# Mutating a nanobody against a bacterial N-acetyltransferase

Target, a bacterial N-acetyltransferase: MTDNTADTQAAVTVTRNDAEGRYEVAVGGELAGFTVFIDHGERQRIFPHTEVFEQFGGRGLSSVLVRDALADTRAAGRHVVPVCPLVKKYVTKHPEAADVDPVTPEILAALR

Starting nanobody, numbered sequentially rather than by an antibody scheme: QVQLVESGGGLVQAGDSLRLSCAASGRTFSTNFRGWFRQALGKEREFVAVIKLSSGSTYYTDSVKGRFTISRDNAKNTVYLQMNSLKPEDTAVYYCARLQFFLIFGGEGYLRVDYWGQGTQVTVSS

Predicted structure:
């Protein structure tokens, strides 16, 4: 039997999990956080909730997660609706990162 | 696939306590939210309480604050609803739910349920 010790990857990856309706950030393959998305119509992606797990805090993972989620959202041709405060803060600080739509009563009704 | 099974319902008198349990099974363990809802006869299902599984933080509808406590036992994949000082108005079928998200925006709660339990009846007689 060949001893293939798997390398512990410190690499940070972001993937879209369509089955769970969220983008996931992983460190060395271990899930470290996620941001939920809900598509609204053909042109909007709503982000209601983001978290990075406590044991992974302090590493800038939420910024990496949101950056990559917003890039993927633009590639899908969708505007961002930043209900989550963390995503809202990110797009305020980085206005070029997304085509941002306001949180309207219609958007909030879609979250019910 | 996730399955949610409630237990602990029953018939009690006003002022009594009950503890409901919600056991989760299935291979997809989520770090999302677990919540309790209730539906009284002739009324729509309403939110009661939620716990964020990753942090243990909680939120309650106003009518149960101070009387109900949601808690978790991660080793058993179980959440509980301790219901104290029960009133006839608490009579309902109580449902456990897994929520994809829960948020407060502008003083209002917003949520999305992706799995429901079968429900357990709680009846509080006067």

All structures and changes in binding described here were predicted, not measured.

## Ser30 to Gly, Leu111 to Phe

The first candidate, with Ser30 to Gly and Leu111 to Phe, was predicted to bind far more weakly than the starting reference. Ser30 in CDR1 had grazed target Arg22, and the binder's Leu111 in CDR3 had grazed target Leu111 and Arg112. The candidate could not be placed reliably, which such light contacts did not explain.

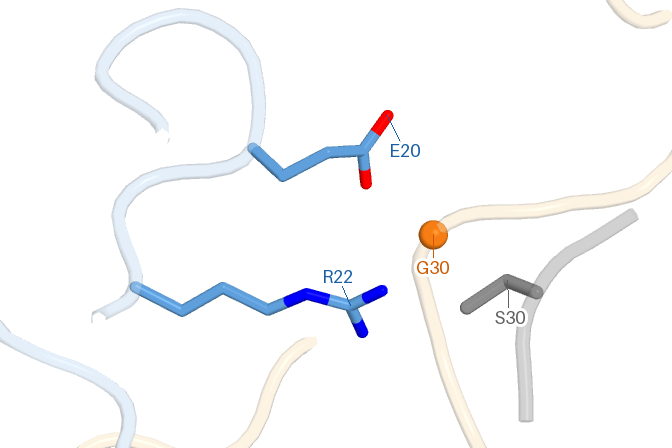
Ser30 to Gly overlaid on the reference pose near target Glu20 and Arg22, with the old side chain gray, the new orange and the target blue. In every panel, a dashed line is a polar contact in that particular model; only those that persist from model to model count as bonds in the text.

## Thr31 to Glu, Asn32 to Glu

Thr31 to Glu with Asn32 to Glu was expected to lower affinity sharply. Thr31 had rested against target Phe34 and Phe53, while Asn32 hydrogen-bonded to target Arg22. No dependable pose emerged, perhaps because two carboxylates suited an aromatic patch near target Glu51 poorly.

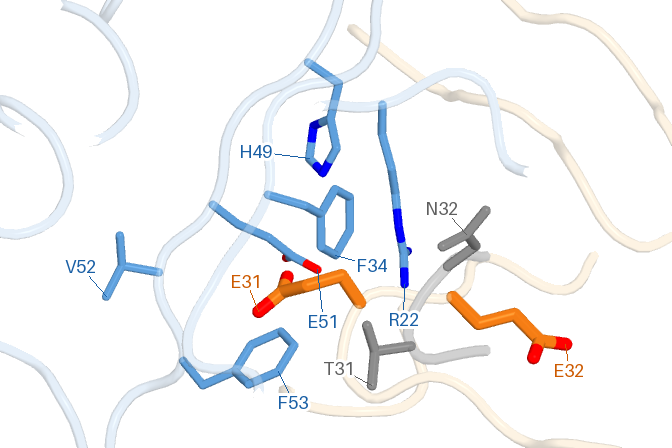
Thr31 to Glu and Asn32 to Glu overlaid on the reference pose near target Arg22, Phe34, Glu51 and Phe53.

## Asn32 to Tyr, Arg98 to Leu

After Asn32 to Tyr and Arg98 to Leu, the modelled binder held on much more loosely than the reference. Position 32 switched its hydrogen bond from target Arg22 to Glu20, and binder Arg112 picked up target Ile38. Neither apparently compensated for losing the salt bridge from Arg98 in CDR3 to Glu20, which leucine cannot form.

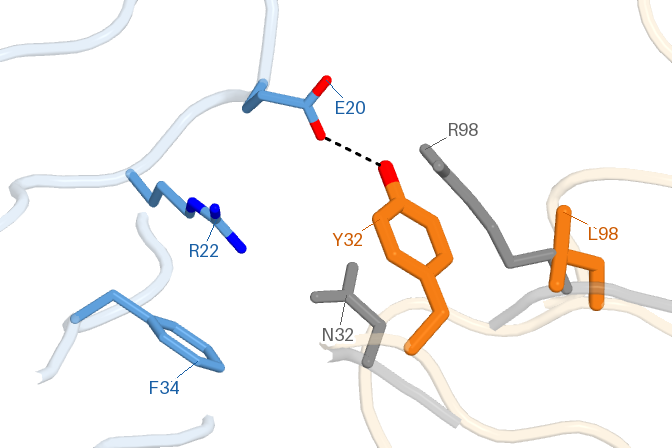
Asn32 to Tyr and Arg98 to Leu near target Glu20, Arg22 and Phe34.

## Phe105 to Ala, Tyr110 to Leu

Swapped into the reference, Phe105 to Ala and Tyr110 to Leu impaired predicted binding. In CDR3, Phe105 had covered target Val83, Val103 and Leu108, and Tyr110 had covered target Leu108, Leu111 and Arg112. Alanine made no lasting contact, leucine kept only Leu111, and binder Leu103 lost Val83. Reduced hydrophobic burial probably outweighed a new hydrogen bond from Asn32 to target Glu51.

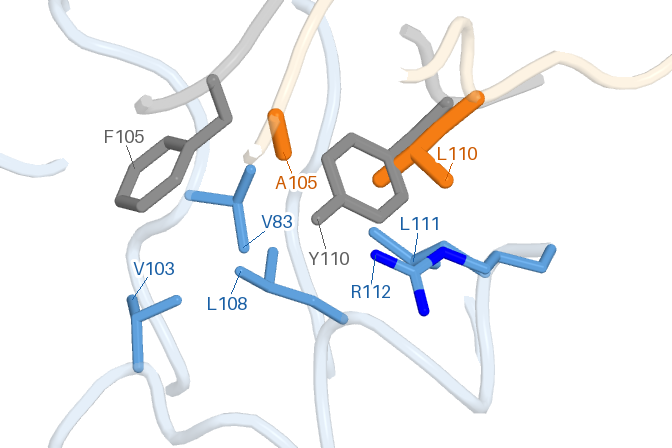
Phe105 to Ala and Tyr110 to Leu near target Val83, Val103, Leu108 and Leu111.

## Thr31 to Asp, Asn32 to Phe

Following Thr31 to Asp and Asn32 to Phe, the complex showed weaker computed binding. Phe32 took over target Phe34 and Phe53 as Asp31 disengaged. The aromatic patch stayed covered, but position 32 gave up its hydrogen bond to target Arg22.

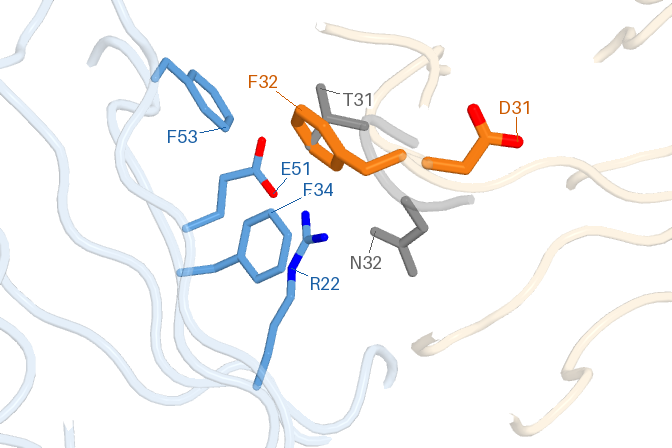
Thr31 to Asp and Asn32 to Phe near target Arg22, Phe34 and Phe53.

## Ser54 to Ala, Phe101 to Leu

With Ser54 to Ala and Phe101 to Leu, the candidate was predicted to bind far more weakly. Ser54 in CDR2 had hydrogen-bonded to target Glu51, and Phe101 in CDR3 had nestled among target Ile38, Pro48, His49 and Leu111. The pose became uncertain; losing either the hydroxyl or the ring could have been responsible.

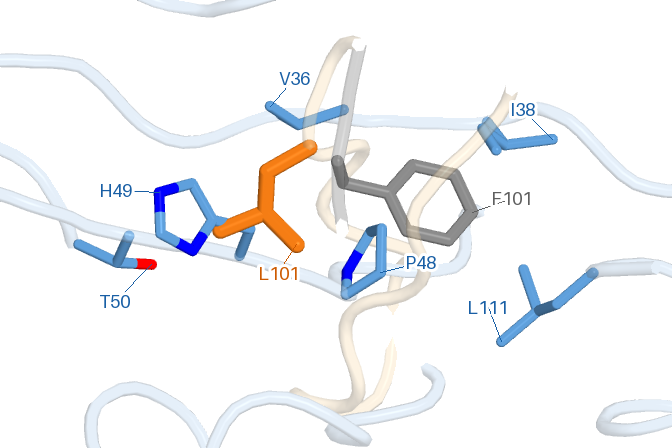
Phe101 to Leu overlaid on the reference pose among target Ile38, Pro48, His49 and Leu111.

## Phe101 to Tyr, Leu103 to Ile

Phe101 to Tyr with Leu103 to Ile was expected to raise affinity, and this candidate became the reference. Tyr101 kept the ring's packing and added a hydrogen bond to the backbone of target Leu111, while Ile103 kept target Pro48 but let go of Val83. The new hydroxyl was a plausible source of the gain, though it was not tested alone.

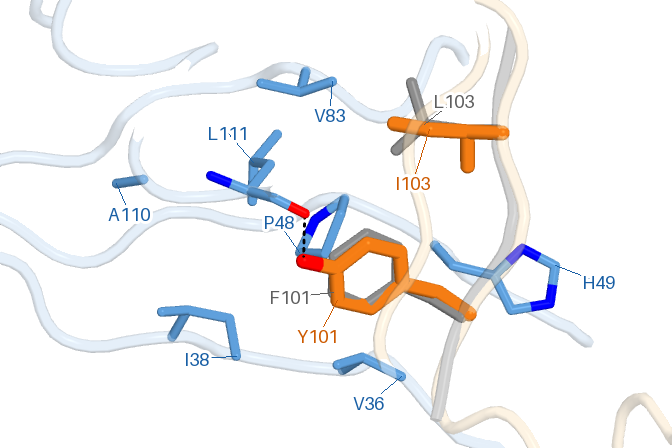
Phe101 to Tyr and Leu103 to Ile near target Pro48, His49, Val83 and Leu111.

## Thr31 to Asp, Glu108 to Asp

After Thr31 to Asp and Glu108 to Asp, the modelled binder held on about as tightly as the reference, which was retained. Position 31 lost faint contacts with target Phe34, Glu51 and Phe53, while position 108 in CDR3, previously free, brushed target Arg112. Both positions seemed peripheral in this background.

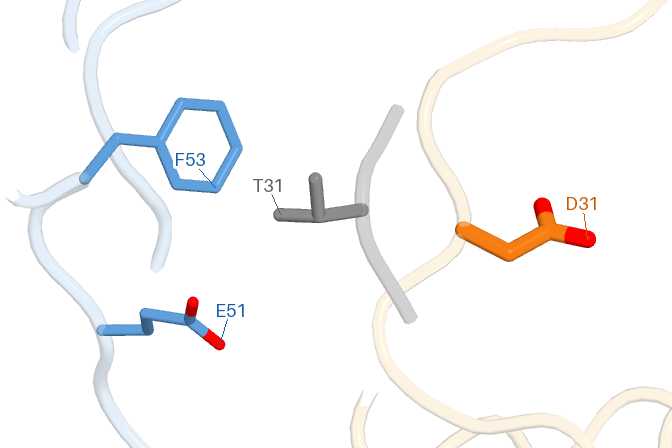
Thr31 to Asp near target Glu51 and Phe53.

## Tyr101 to Phe, Phe105 to Ile

Introducing Tyr101 to Phe and Phe105 to Ile impaired predicted binding. Phe101 packed as before but lacked the hydrogen bond to the target Leu111 backbone. Ile105 only skimmed target Val83 and Leu108 and missed Val103, suggesting that hydrophobicity without reach was insufficient. Either loss could have mattered.

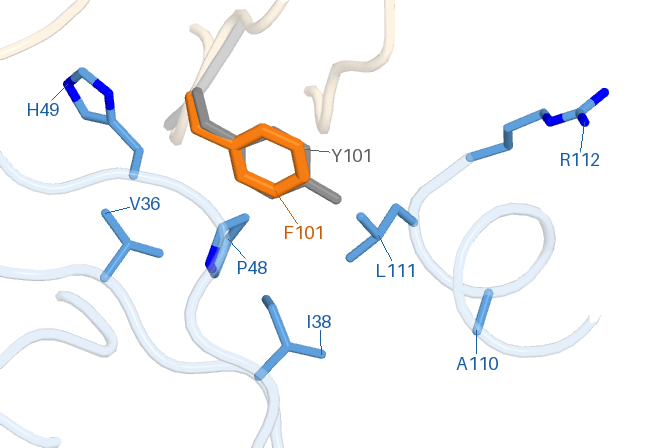
Tyr101 to Phe among target Ile38, Pro48, His49 and Leu111.

## Asn32 to Tyr, Tyr110 to His

Following Asn32 to Tyr and Tyr110 to His, computed binding fell steeply and the pose was unresolved. Asn32 had only brushed target Arg22 and Phe34, whereas Tyr110 had lain across target Leu108, Leu111 and Arg112, hydrogen-bonding to the last. Smaller, more polar histidine may have covered that surface poorly.

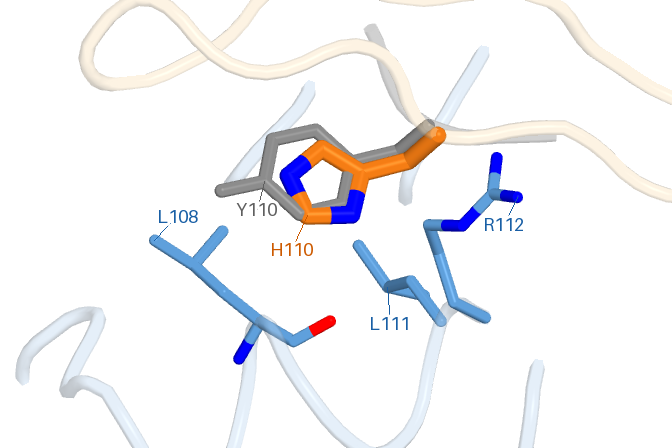
Tyr110 to His near target Leu108, Leu111 and Arg112.

## Phe33 to His, Arg112 to Thr

The candidate carrying Phe33 to His and Arg112 to Thr was predicted to bind much more weakly. Phe33 in CDR1 had stacked against target His49; histidine merely grazed His49 and Glu51. Binder Arg112 in CDR3 had reached target Ile38 and hydrogen-bonded to the Ala110 backbone, while the much shorter threonine only brushed target Leu111.

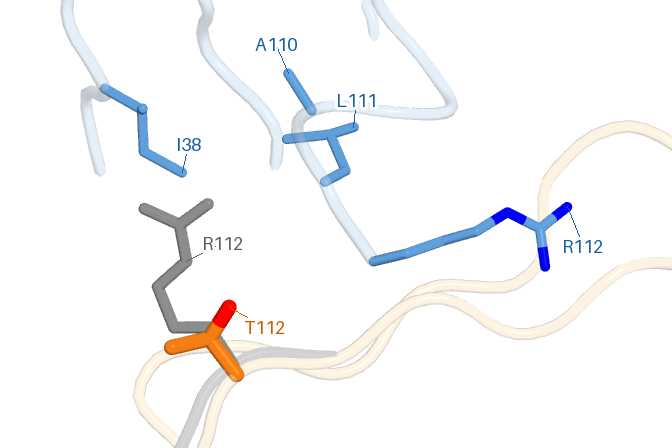
Binder Arg112 to Thr near target Ile38, Ala110 and Leu111.

## Gly109 to Trp, Tyr110 to Asp

Gly109 to Trp with Tyr110 to Asp was expected to lower affinity greatly, and no credible pose was found. Gly109 had sat lightly against target Arg112, where tryptophan may have crowded the loop. Aspartate replaced the ring covering target Leu108 and Leu111 with a charge, probably a poor match for leucines.

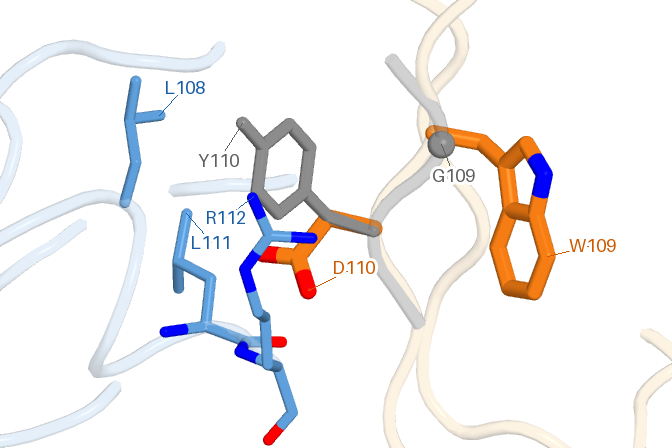
Gly109 to Trp and Tyr110 to Asp overlaid on the reference pose near target Leu108, Leu111 and Arg112.

## Gln100 to Leu, Tyr101 to His

After Gln100 to Leu and Tyr101 to His, the predicted hold was far looser and the placement unreliable. Gln100 in CDR3 had packed against target Val36 and hydrogen-bonded to the backbone of Glu20 and Gly21, bonds that a leucine side chain cannot make. Histidine probably also filled Tyr101's largely hydrophobic site less well.

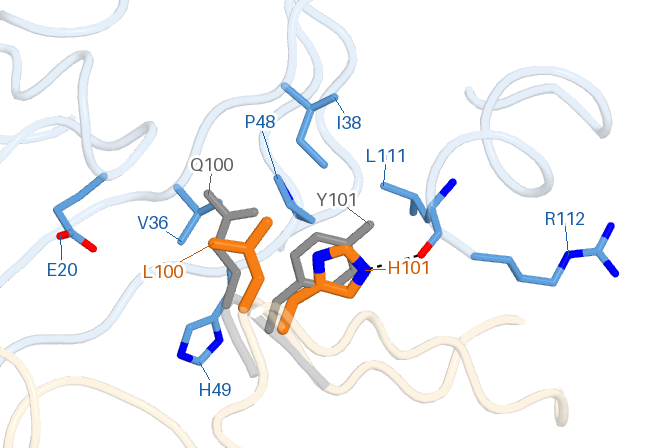
Gln100 to Leu and Tyr101 to His near target Glu20, Val36, Ile38 and His49.

## Thr31 to Asn, Tyr101 to Asn

Swapped into the reference, Thr31 to Asn and Tyr101 to Asn severely impaired predicted binding, leaving no settled pose. Thr31 had been only lightly engaged, so the likelier cause was replacing the ring among target Ile38, Pro48, His49 and Leu111 with a small amide.

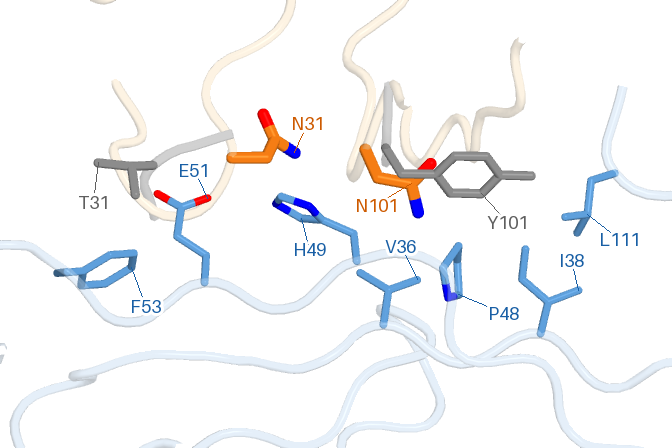
Thr31 to Asn and Tyr101 to Asn near target Ile38, His49, Phe53 and Leu111.

## Ser30 to Asn, Leu111 to Ala

Following Ser30 to Asn and Leu111 to Ala, the complex showed improved computed binding and became the reference. Position 30 gave up the hydrogen bond it had by then formed with target Arg22, and Ala111 still only grazed target Leu111 and Arg112. The gain seemed indirect: Thr31 now hydrogen-bonded to Arg22 and packed against target Leu31, and Ser54 met target Phe53.

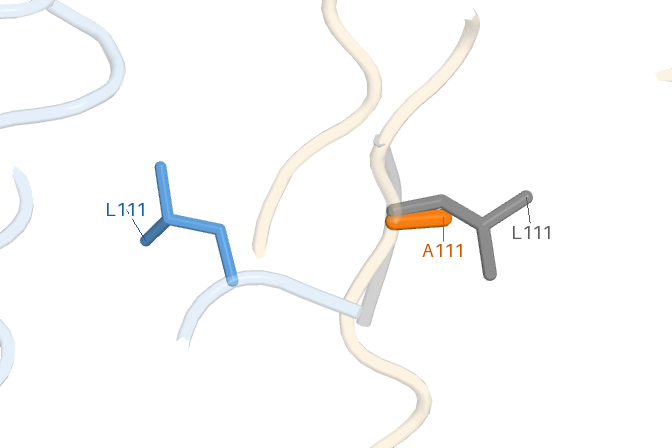
Binder Leu111 to Ala beside target Leu111.

## Asn32 to Tyr, Phe33 to Pro

With Asn32 to Tyr and Phe33 to Pro, the candidate was predicted to bind more weakly. Tyr32 lay against target Glu20 and Arg22 and hydrogen-bonded to Glu20, but Pro33 left target His49, which Ile103 picked up. Thr31 also lost target Leu31, and Gln100 its bond to target Gly21, suggesting a wider rearrangement.

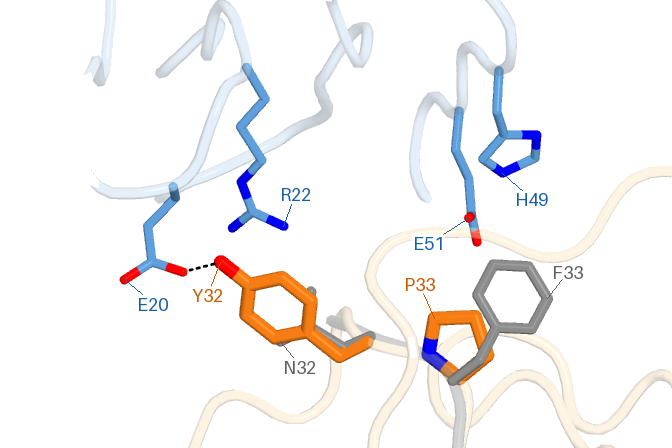
Asn32 to Tyr and Phe33 to Pro near target Glu20, Arg22 and His49.

## Thr31 to Asp, Asn32 to Tyr

Thr31 to Asp with Asn32 to Tyr was expected to lower affinity. Tyr32 packed against target Phe34, Glu51 and Phe53 and hydrogen-bonded to Glu51, which also gained a salt bridge from binder Lys52. However, Asp31 lost threonine's contacts with target Arg22, Leu31 and Phe53, and Ser54 left Phe53. Thr31 may have mattered more now that it was firmly engaged.

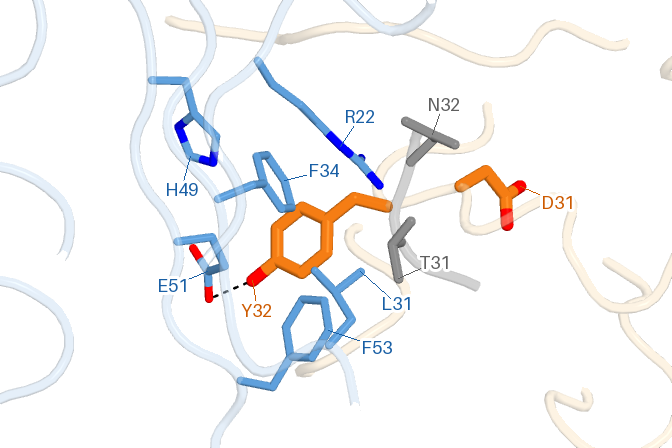
Thr31 to Asp and Asn32 to Tyr near target Arg22, Leu31, Glu51 and Phe53.

## Thr31 to Asp, Phe33 to Pro

After Thr31 to Asp and Phe33 to Pro, the modelled binder held on more loosely than the reference. Asp31 kept only target Phe53, and proline, which has little reach and constrains the backbone, again left target His49. Binder Gly109 also lost its backbone hydrogen bond to target Arg112.

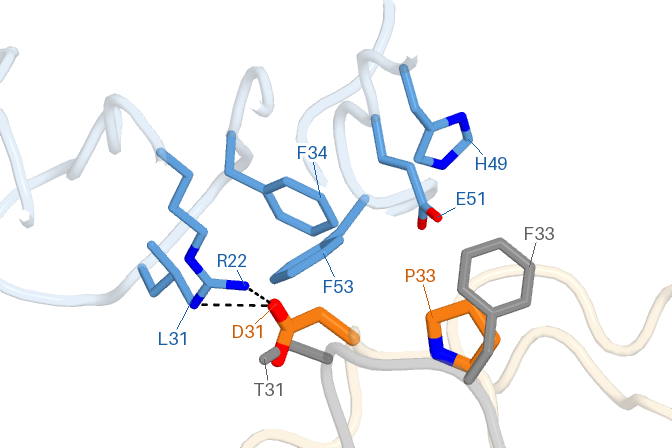
Thr31 to Asp and Phe33 to Pro near target Arg22, Leu31, His49 and Phe53.

## Asn32 to Gln, Ile103 to Asn

Introducing Asn32 to Gln and Ile103 to Asn greatly impaired predicted binding and left the pose in doubt. Asn32 had only skimmed target Arg22, whereas Ile103 had rested on target Pro48. An amide against that nonpolar ring was a plausible cause, though the mutations were not separated.

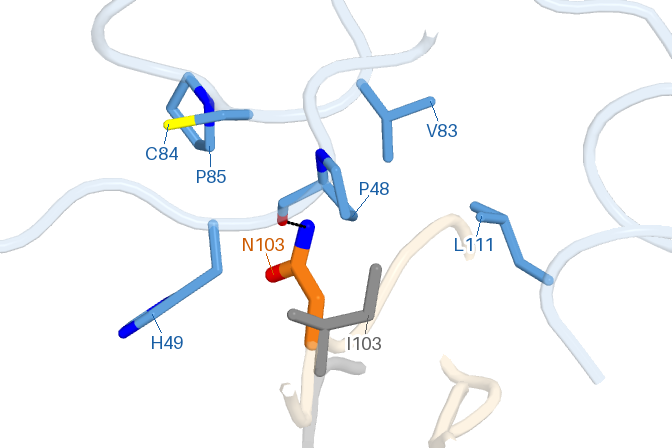
Ile103 to Asn near target Pro48, His49 and Val83.

## What the predictions favored

The best design carried Ser30 to Asn, Phe101 to Tyr, Leu103 to Ile and Leu111 to Ala. It had a confidently modelled interface and was predicted to bind more strongly than the starting nanobody.

Final sequence: QVQLVESGGGLVQAGDSLRLSCAASGRTFNTNFRGWFRQALGKEREFVAVIKLSSGSTYYTDSVKGRFTISRDNAKNTVYLQMNSLKPEDTAVYYCARLQYFIIFGGEGYARVDYWGQGTQVTVSS

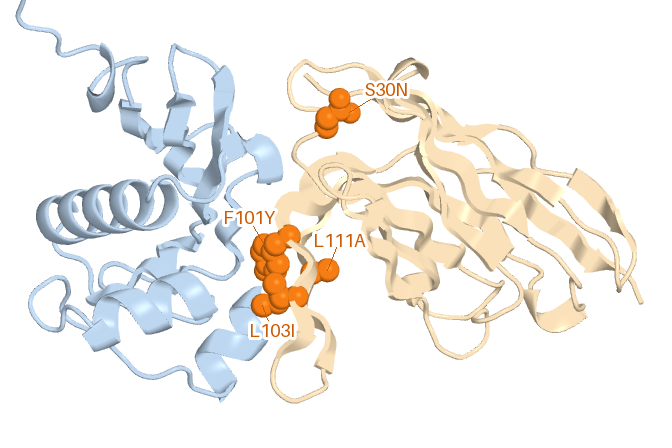
The final complex, with the target pale blue, the binder pale orange and the mutated side chains as orange spheres.

Because mutations came in pairs, preferences at single positions remained inferences. The predictions favored large aromatics in CDR3: Tyr101 among target Ile38, Pro48 and His49, with its hydroxyl at the Leu111 backbone; Phe105 over target Val83, Val103 and Leu108; and Tyr110 over target Leu108, Leu111 and Arg112. Position 103 suited an aliphatic side chain against target Pro48.

Around this core, they favored Arg98 pairing with target Glu20, Gln100 bonding to the target backbone at Glu20 and Gly21, and binder Arg112 reaching the target Ala110 backbone. CDR1 and CDR2 contributed Thr31 at target Arg22, Leu31 and Phe53, Phe33 on target His49, and the Ser54 hydroxyl at target Glu51.

The predictions argued against shrinking the aromatics or replacing them with small polar residues, and against removing the polar anchors. Acids at binder position 31 brought no gain, and every candidate that enlarged Asn32 fared worse, even when it made new contacts.